# Computational notebook: a nanobody against a phage RNA polymerase II subunit

The target is a DNA-directed RNA polymerase II subunit from unclassified Caudoviricetes, and the sequence shown may be one domain of it. Both chains are numbered sequentially from their first residue.

Target: MTEQKRKEIRRLEKLHGVKVGERIRLRIQSTLRDEEVDSDGVHEIRGKVYQVYERFVVIKTSFGTHPSYFWSDFEKWRVV

Starting nanobody: EVQLVESGGGLVQAGGSLRLSCVASGITPSLYALAWYRQPPGNERDWVATIPMGHKGYADSVKGRFTVSRDNAKNTLYLQMNSLEPEDTATYYCWDQRNDIWGQGTLVTVSS

Predicted structure:
């Protein structure tokens, strides 16, 4: 990992108030269909901040998936 | 129902190139991420690349060698793989983040 890449990561971390490796939780509202009534669920994503980019963040979930979210969505759904 | 079908895998010599395709059908393409994963033989499935609304992200192991792209008119996600190494041998899958749907995979074997 180059020094330039480390500086960019630190800049993005500061800009968005996160650290790579930080544990996070997201609460994402789901939309239900008409078949069986489930409770309107808030989907929770638990994971760690995996990579940070200018427009989006990649999360490594506890199930091993790597969803990406635009920062506006991440900030909206993040649980303190 | 969304369905994802990968193709383009095969046997290639180290240093070679392959282009994988993932054709999405059923539902209008999501505004959220489509992504490529790979599963090496005997190992866990691992993230390769993502392309949320055309913005690209890569695993460190493939940066500079792989390029993800998409063609919205064809509902197709691509993975251009250059400078292939034996460590790139895996079954490659595409993933629709919005619907949590996986394709069946396409096998890439890189020989030395």
């Amino acid at each position: 990992m180059t020094e330039q890449k480390r500086k960019e990561i630190r800049r993005l971390e500061k800009l968005h108030g996160v650290k790579v490796g930080e544990r996070i939780r997201l609460r994402i509202q789901s939309t239900l269909r008409d078949e069986e009534v489930d409770s309107d669920g808030v989907h929770e994503i638990r994971g760690k901040v995996y990579q940070v980019y200018e427009r989006f963040v990649v999360i490594k979930t506890s199930f091993g998936t790597h969803p990406s979210y635009f920062w506006s969505d991440f900030e909206k759904w993040r649980v303190v | 129902e969304v369905q994802l079908v990968e193709s383009g895998g095969g046997l290639v010599q180290a240093g070679g190139s392959l282009r994988l395709s993932c054709v999405a059908s059923g539902i209008t393409p999501s505004l959220y991420a489509l992504a490529w994963y790979r599963q090496p033989p005997g190992n866990e499935r691992d993230w390769v690349a993502t392309i949320p609304m055309g913005h690209k992200g890569y695993a460190d192991s493939v940066k500079g060698r792989f390029t993800v792209s998409r063609d919205n008119a064809k509902n197709t996600l691509y993975l251009q793989m250059n400078s292939l190494e034996p460590e790139d041998t895996a079954t490659y899958y595409c993933w629709d983040q919005r619907n949590d749907i996986w394709g069946q995979g396409t096998l890439v074997t890189v020989s030395s």

Every structure and outcome in these notes is a model's prediction; none has been measured in an experiment.

## CDR2 over Phe56 and Phe70

The first design combines three mutations in CDR2, the binder's second binding loop: proline 52 to isoleucine, lysine 56 to arginine and glycine 57 to serine. Together they may render the binder less potent at binding the target than the baseline, by prediction. In the starting design, Pro52 lies against target Phe56 and Phe70, while Lys56 and Gly57 only graze target Tyr53 and Phe56. The model finds no reliable pose for the variant, so the contacts cannot say which mutation costs most. The starting design remains the baseline.

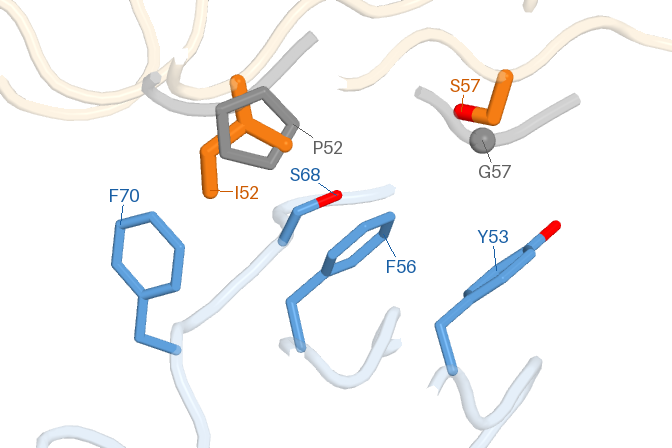
Close-up of proline 52 to isoleucine and glycine 57 to serine near target Tyr53, Phe56, Ser68 and Phe70, with old side chains gray, new ones orange and target residues blue. The close-ups each come from a single predicted structure, whose polar contacts are dashed; the discussion ignores those that don't recur across predictions.

Incorporating threonine 50 to arginine, also in CDR2, is predicted to reduce affinity by a large margin. In the baseline, Thr50 rests on target Phe56 and hydrogen-bonds to target Ser68. No dependable pose emerges with arginine. A likely reason is that a long, charged side chain suits this mostly apolar spot poorly. Thr50 stays.

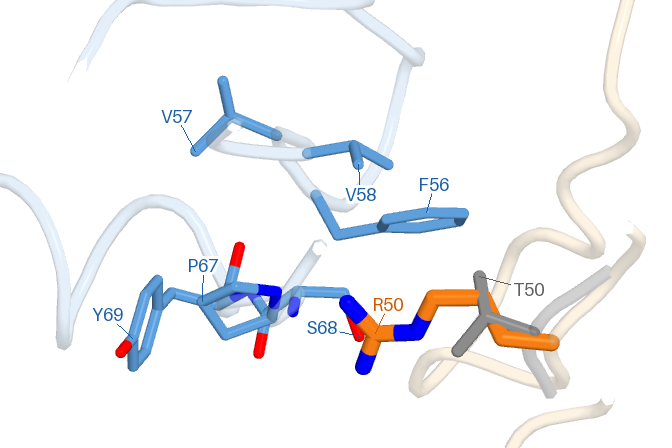
Close-up of threonine 50 to arginine, the variant laid onto the earlier design's pose, with target Phe56, Val57, Val58, Pro67, Ser68 and Tyr69.

Mutation: proline 52 to isoleucine, alone; predicted binding call: far stronger than the baseline. Where Pro52 touches target Phe56 and Phe70, Ile52 touches both and adds Ser68 and Tyr69. Elsewhere, binder Trp95 gains target His66, while Thr50 gives up its contacts with Phe56 and Ser68. The larger apolar side chain probably covers the target's aromatic surface better. Since the same mutation was in the first design, Arg56, Ser57 or both seem to have cancelled its benefit there. Ile52 is carried forward in the new baseline.

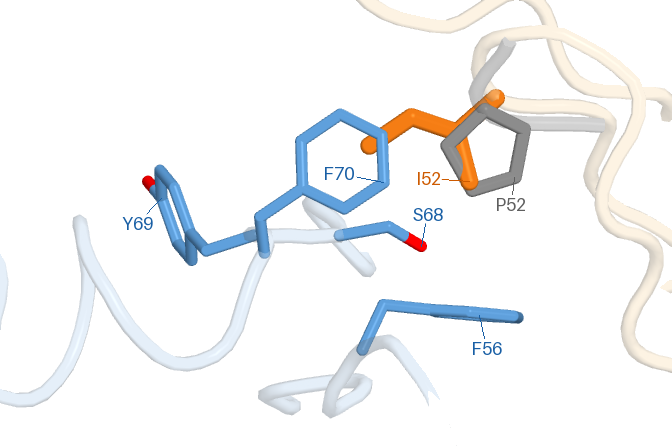
Close-up of proline 52 to isoleucine with target Phe56, Ser68, Tyr69 and Phe70.

Once the histidine 55 to glutamate variant is considered, binding is expected to decrease greatly relative to the baseline. His55, in CDR2, lies against target Arg55, Phe56 and Phe70. Glu55 instead meets target Glu54 and Arg55 and hydrogen-bonds to their backbone, and both phenylalanine contacts go. Ile52 also loses Ser68 and Tyr69, and binder Tyr37 loses Thr65. Placing a negative charge beside target Glu54 is a plausible cause, despite the new hydrogen bonds. His55 is kept.

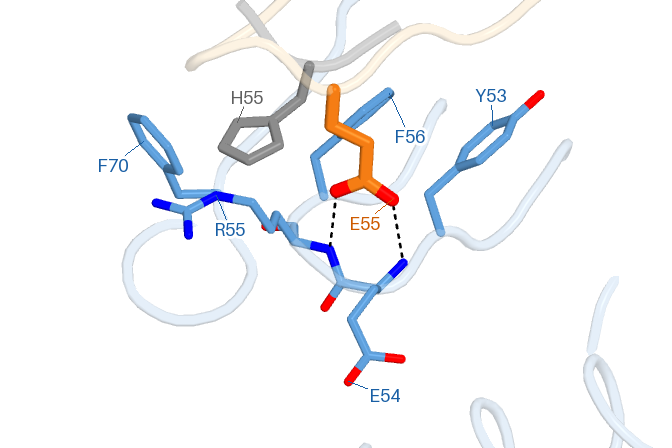
Close-up of histidine 55 to glutamate with target Tyr53, Glu54, Arg55, Phe56 and Phe70.

## CDR1 and CDR2 side by side

The next design joins leucine 31 to proline, in CDR1, with threonine 50 to valine and tyrosine 58 to glutamate, in CDR2. It may render the binder far less potent at binding the target than the baseline, the model suggests. Pro31 gains target Pro67 and a backbone hydrogen bond with Ser68, and Val50 gains Phe56 and Phe70. Against that, Tyr58 had made backbone hydrogen bonds to target Gln51 and Tyr53, and Glu58 holds nothing steadily. The whole pose shifts, and binder Tyr32 loses its contacts with Tyr69 and Phe70. New apolar contacts evidently do not guarantee a better prediction, though no single mutation can be blamed. The baseline is unchanged.

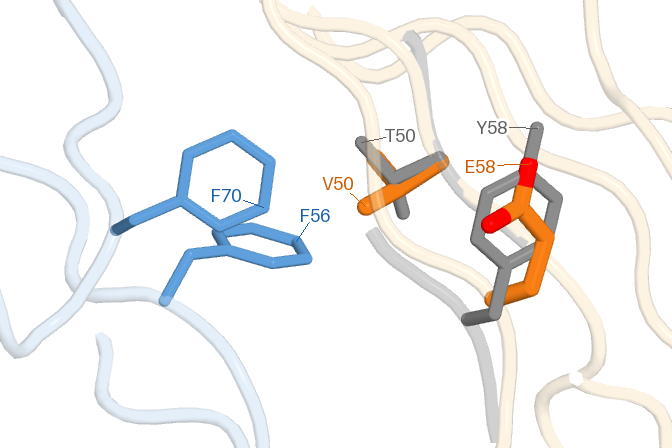
Close-up of threonine 50 to valine and tyrosine 58 to glutamate, the old binder laid onto the new pose, with target Phe56 and Phe70.

Incorporating isoleucine 52 to valine is predicted to reduce affinity greatly. Val52 still touches target Phe56 and Phe70 but no longer reaches Ser68 or Tyr69, and binder Trp95 loses His66. Valine is one carbon shorter than isoleucine, so the inference is that this small loss of apolar reach matters here. Ile52 stays.

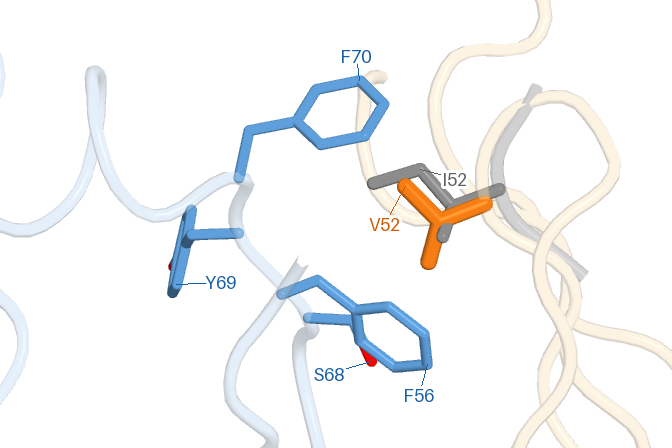
Close-up of isoleucine 52 to valine with target Phe56, Ser68, Tyr69 and Phe70.

## Tyr58, CDR3 and the edge of CDR1

Mutations: tyrosine 58 to proline and glutamine 97 to isoleucine, the second in CDR3; predicted binding call: far weaker than the baseline. Tyr58 supplies backbone hydrogen bonds to target Gln51 and Tyr53. Gln97 lies on target Pro67 and Ser68, and its side chain hydrogen-bonds to the backbone of Ser68. The variant has no trustworthy pose. Isoleucine's side chain cannot form hydrogen bonds, which may account for part of the loss, but the two mutations are not separated. Neither is kept.

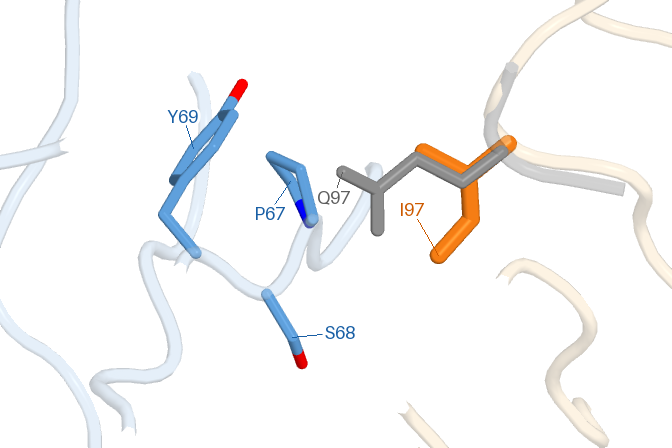
Close-up of glutamine 97 to isoleucine, the variant laid onto the earlier design's pose, with target Pro67, Ser68 and Tyr69.

Once the variant with serine 30 to isoleucine, tyrosine 32 to glutamine and arginine 98 to lysine is considered, binding is expected to stay about level with the baseline. The first two sit in CDR1, the third in CDR3. Tyr32 gives up a good deal: contacts with target Tyr69 and Phe70, and hydrogen bonds to the Phe70 backbone and to Asp73. Gln32 replaces none of them. Position 30 has no steady contact either way, and position 98 only brushes the target before and after. Tyr32's contacts may therefore count for little, unless another mutation compensates. With no clear gain, none of the three is carried forward.

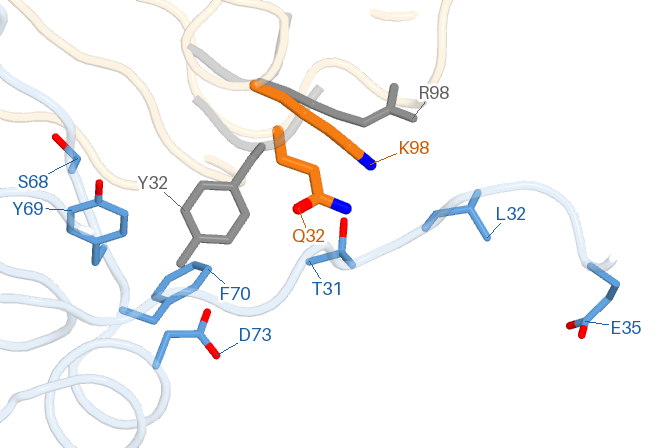
Close-up of tyrosine 32 to glutamine and arginine 98 to lysine with target Thr31, Leu32, Glu35, Ser68, Tyr69, Phe70 and Asp73.

Leucine 31 to isoleucine, glycine 57 to glutamate and tryptophan 95 to tyrosine, taken together, may render the binder far less potent at binding the target than the baseline, according to the model. Trp95, in CDR3, covers target Thr65, His66 and Pro67; Leu31 has no steady contact and Gly57 only a light one. The variant's pose is too uncertain to read. Tyrosine's smaller aromatic surface may cover the target less well, but Glu57 could equally be at fault. All three positions revert.

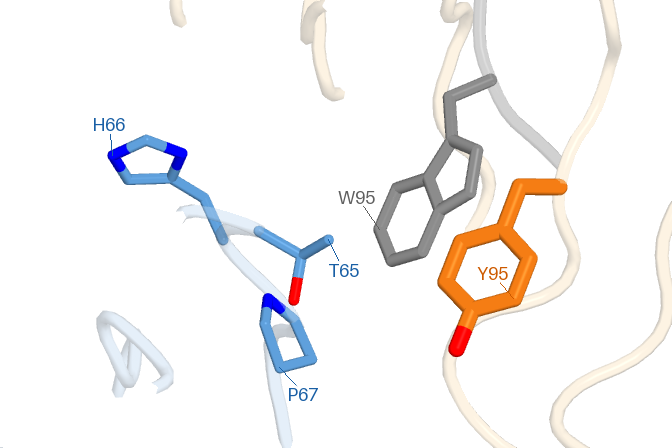
Close-up of tryptophan 95 to tyrosine with target Thr65, His66 and Pro67.

Incorporating tyrosine 32 to arginine, methionine 53 to glycine and aspartate 100 to asparagine, one in each binding loop, is predicted to boost affinity plainly. The contacts do not explain it. Arg32 holds none of Tyr32's partners, Gly53 merely grazes target Phe70 where Met53 lay against it, and residue 100 makes no steady contact before or after. Even a salt bridge between binder Asp60 and target Lys5 disappears. Credit belongs to the trio, not to any one member. Arg32, Gly53 and Asn100 join Ile52 in the new baseline.

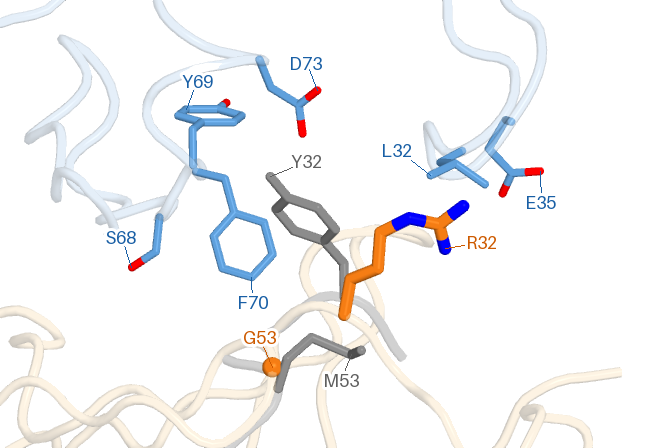
Close-up of tyrosine 32 to arginine and methionine 53 to glycine with target Leu32, Glu35, Ser68, Tyr69, Phe70 and Asp73.

## CDR3 near target residues 31 to 34

Mutations: lysine 56 to tyrosine, arginine 98 to methionine and asparagine 99 to phenylalanine; predicted binding call: weaker than the baseline. Tyr56 keeps the same faint touch on target Tyr53 and Phe56. In CDR3, Arg98 grazes target Arg33, whereas Met98 settles against Leu32. Asn99's light contact with target Asp34 vanishes with Phe99. One inference is that a large apolar side chain without a partner brings no benefit, but the mutations are not isolated. The baseline stands.

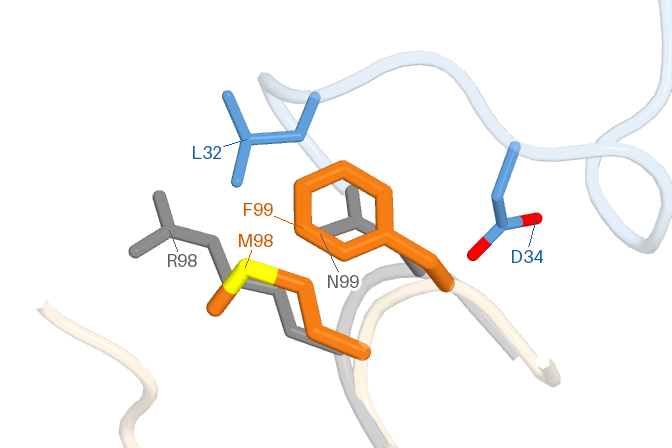
Close-up of arginine 98 to methionine and asparagine 99 to phenylalanine with target Leu32 and Asp34.

Once the variant with glycine 57 to tyrosine and asparagine 99 to aspartate is considered, binding is expected to decrease greatly relative to the baseline. Gly57 skims target Tyr53 and Phe56, and Asn99 skims target Asp34. No firm pose is available for the pair. Asp99 would bring a second negative charge near Asp34, a possible source of repulsion. Both original residues remain.

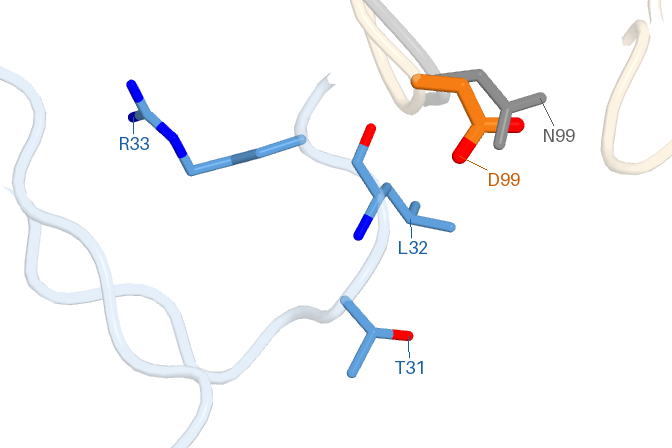
Close-up of asparagine 99 to aspartate, the variant laid onto the earlier design's pose, with target Thr31, Leu32 and Arg33.

Glycine 57 to tryptophan with isoleucine 101 to phenylalanine may render the binder far less potent at binding the target than the baseline, again by prediction. Ile101, in CDR3, has no steady target contact, and Gly57 has only its slight one. The variant's pose cannot be trusted. Tryptophan's bulk may not fit where glycine has no side chain at all, though Phe101 is not ruled out. Nothing is carried forward.

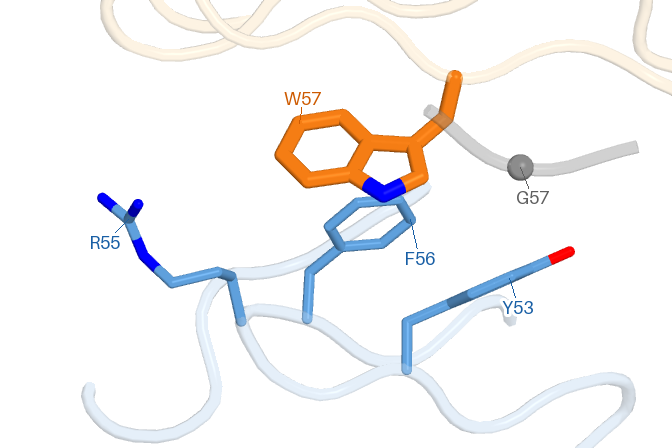
Close-up of glycine 57 to tryptophan with target Tyr53, Arg55 and Phe56.

## CDR2 on the updated baseline

Incorporating histidine 55 to glutamate, now on the updated baseline, is predicted to reduce affinity greatly. Glu55 sits against target Tyr53, Glu54 and Phe56 and hydrogen-bonds to the backbone of Glu54 and Arg55. The pose shifts: binder Ala33 gains Phe70, Asp46 gains a hydrogen bond to His66, and Thr50 gains Phe56. Meanwhile Ile52 loses Ser68 and Tyr69, and Trp95 loses Thr65. As before, the negative charge near target Glu54 is a reasonable suspect. His55 stays.

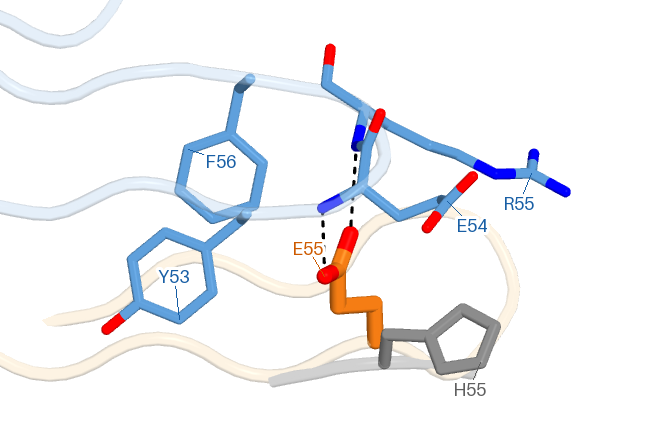
Close-up of histidine 55 to glutamate, the old binder laid onto the new pose, with target Tyr53, Glu54, Arg55 and Phe56.

Mutations: isoleucine 52 to leucine, tyrosine 58 to leucine and tryptophan 95 to phenylalanine; predicted binding call: far weaker than the baseline. All three replaced residues are steady contributors: Ile52 on Phe56, Ser68, Tyr69 and Phe70, Tyr58 through its backbone, and Trp95 on Thr65, His66 and Pro67. With no reliable pose, the damage cannot be divided among them. Phenylalanine's smaller aromatic surface is one candidate. All three revert.

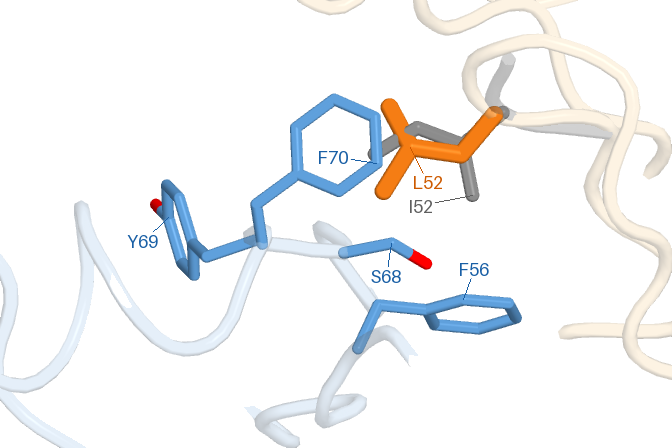
Close-up of isoleucine 52 to leucine with target Phe56, Ser68, Tyr69 and Phe70.

Once the variant with isoleucine 52 to tyrosine, lysine 56 to methionine and arginine 98 to methionine is considered, binding is expected to fall far below the baseline. Ile52 has the substantial contacts here; Lys56 and Arg98 only skim the target. The model offers no secure pose. Tyrosine may be too bulky for the space isoleucine fills, although the two methionines also remove positive charges. The baseline holds.

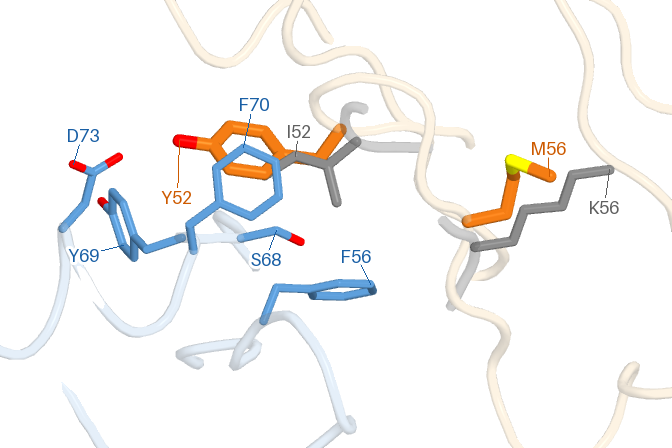
Close-up of isoleucine 52 to tyrosine and lysine 56 to methionine with target Phe56, Ser68, Tyr69, Phe70 and Asp73.

Isoleucine 52 to threonine plus tyrosine 58 to isoleucine may render the binder far less potent at binding the target than the baseline, in the model's estimate. Again the pose is unreliable. Threonine is smaller and more polar than isoleucine, so it probably covers target Phe56 and Phe70 less well; the part played by Ile58 is unknown. Neither is retained.

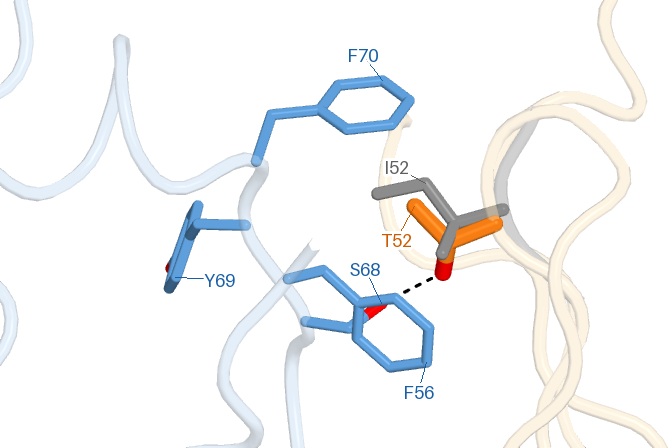
Close-up of isoleucine 52 to threonine with target Phe56, Ser68, Tyr69 and Phe70.

Incorporating isoleucine 52 to valine, glycine 53 to threonine and glycine 57 to phenylalanine is predicted to reduce affinity greatly. The pose is unclear once more. Valine 52 alone already carried a large predicted penalty on the earlier baseline, so it may contribute here, but Thr53 and Phe57 are not cleared. The baseline keeps Ile52 and both glycines.

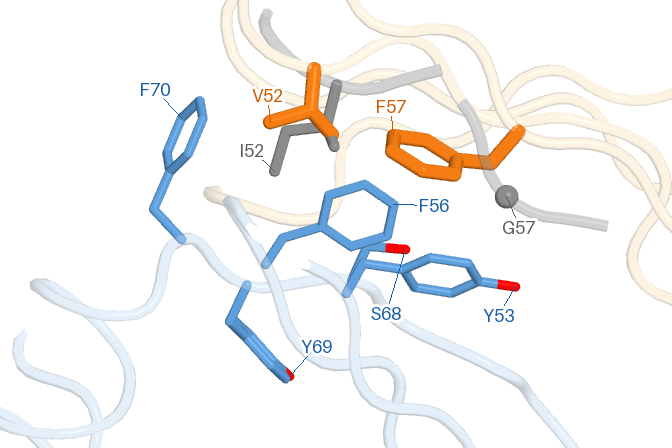
Close-up of isoleucine 52 to valine and glycine 57 to phenylalanine with target Tyr53, Phe56, Ser68, Tyr69 and Phe70.

## The outer parts of CDR1 and CDR3

Mutations: threonine 28 to isoleucine, in CDR1, and asparagine 99 to serine, in CDR3; predicted binding call: plainly stronger than the baseline. Residue 28 has no steady target contact before or after, and Ser99 drops Asn99's faint touch on target Asp34. Nearby, Leu31 gains target Phe70 as His55 loses it. That exchange does not clearly explain the gain, and the two mutations are not separated. Ile28 and Ser99 are carried forward.

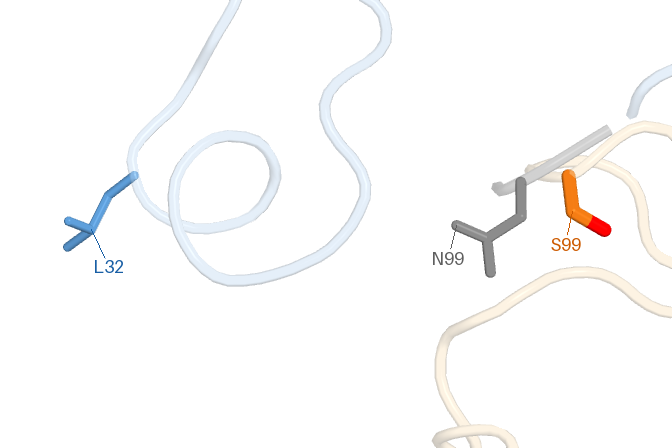
Close-up of asparagine 99 to serine with target Leu32.

This last design is the overall best, predicted to bind far better than the starting nanobody. It carries Ile28, Arg32, Ile52, Gly53, Ser99 and Asn100.

Final nanobody: EVQLVESGGGLVQAGGSLRLSCVASGIIPSLRALAWYRQPPGNERDWVATIIGGHKGYADSVKGRFTVSRDNAKNTLYLQMNSLEPEDTATYYCWDQRSNIWGQGTLVTVSS

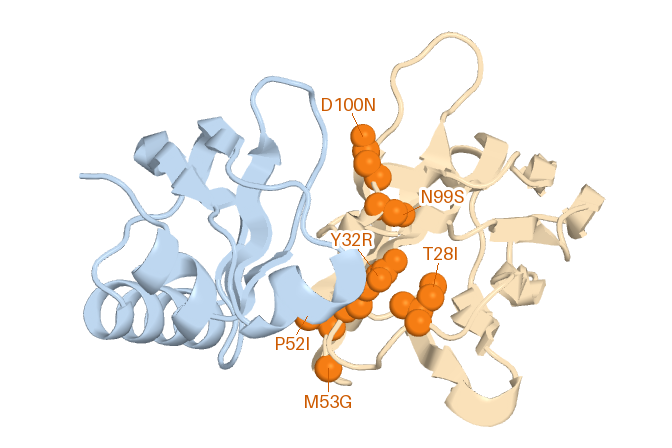
The whole final complex, with the target pale blue, the binder pale orange and the side chains that differ from the start shown as orange spheres.

## What this target wants from a binder

The predictions favor an apolar, well-fitted CDR2 centered on binder position 52, facing target Phe56, Ser68, Tyr69 and Phe70. Isoleucine is the best residue tried there. Proline and valine are each predicted to be far worse in single comparisons; leucine, tyrosine and threonine also fail, but only in company.

Beside it, position 55 favors histidine over glutamate, whose negative charge lands near target Glu54. Position 50 disfavors arginine. Gly57 is best left alone: serine, glutamate, tyrosine, tryptophan and phenylalanine all appear in losing designs, though never by themselves. Tyr58 contributes backbone hydrogen bonds to target Gln51 and Tyr53, and every design that replaces it loses, always with other mutations present.

In CDR3, the predictions favor a broad aromatic residue, Trp95, over target Thr65, His66 and Pro67, and a polar Gln97 that can hydrogen-bond to the Ser68 backbone. Their replacements were tested only in combinations. Framework residues Tyr37 and Trp47 also hold contacts in the final model, but were never varied.

The edges look more forgiving. Position 32 can lose tyrosine's contacts without a predicted penalty, at least in the combinations tried, and position 99 appears in a winning design as serine but in losing ones as aspartate or phenylalanine. Overall, the predictions favor protecting the apolar center and the backbone hydrogen bonds, avoiding negative charge near target Glu54, and making changes at the periphery, where gains can appear that contacts alone do not explain.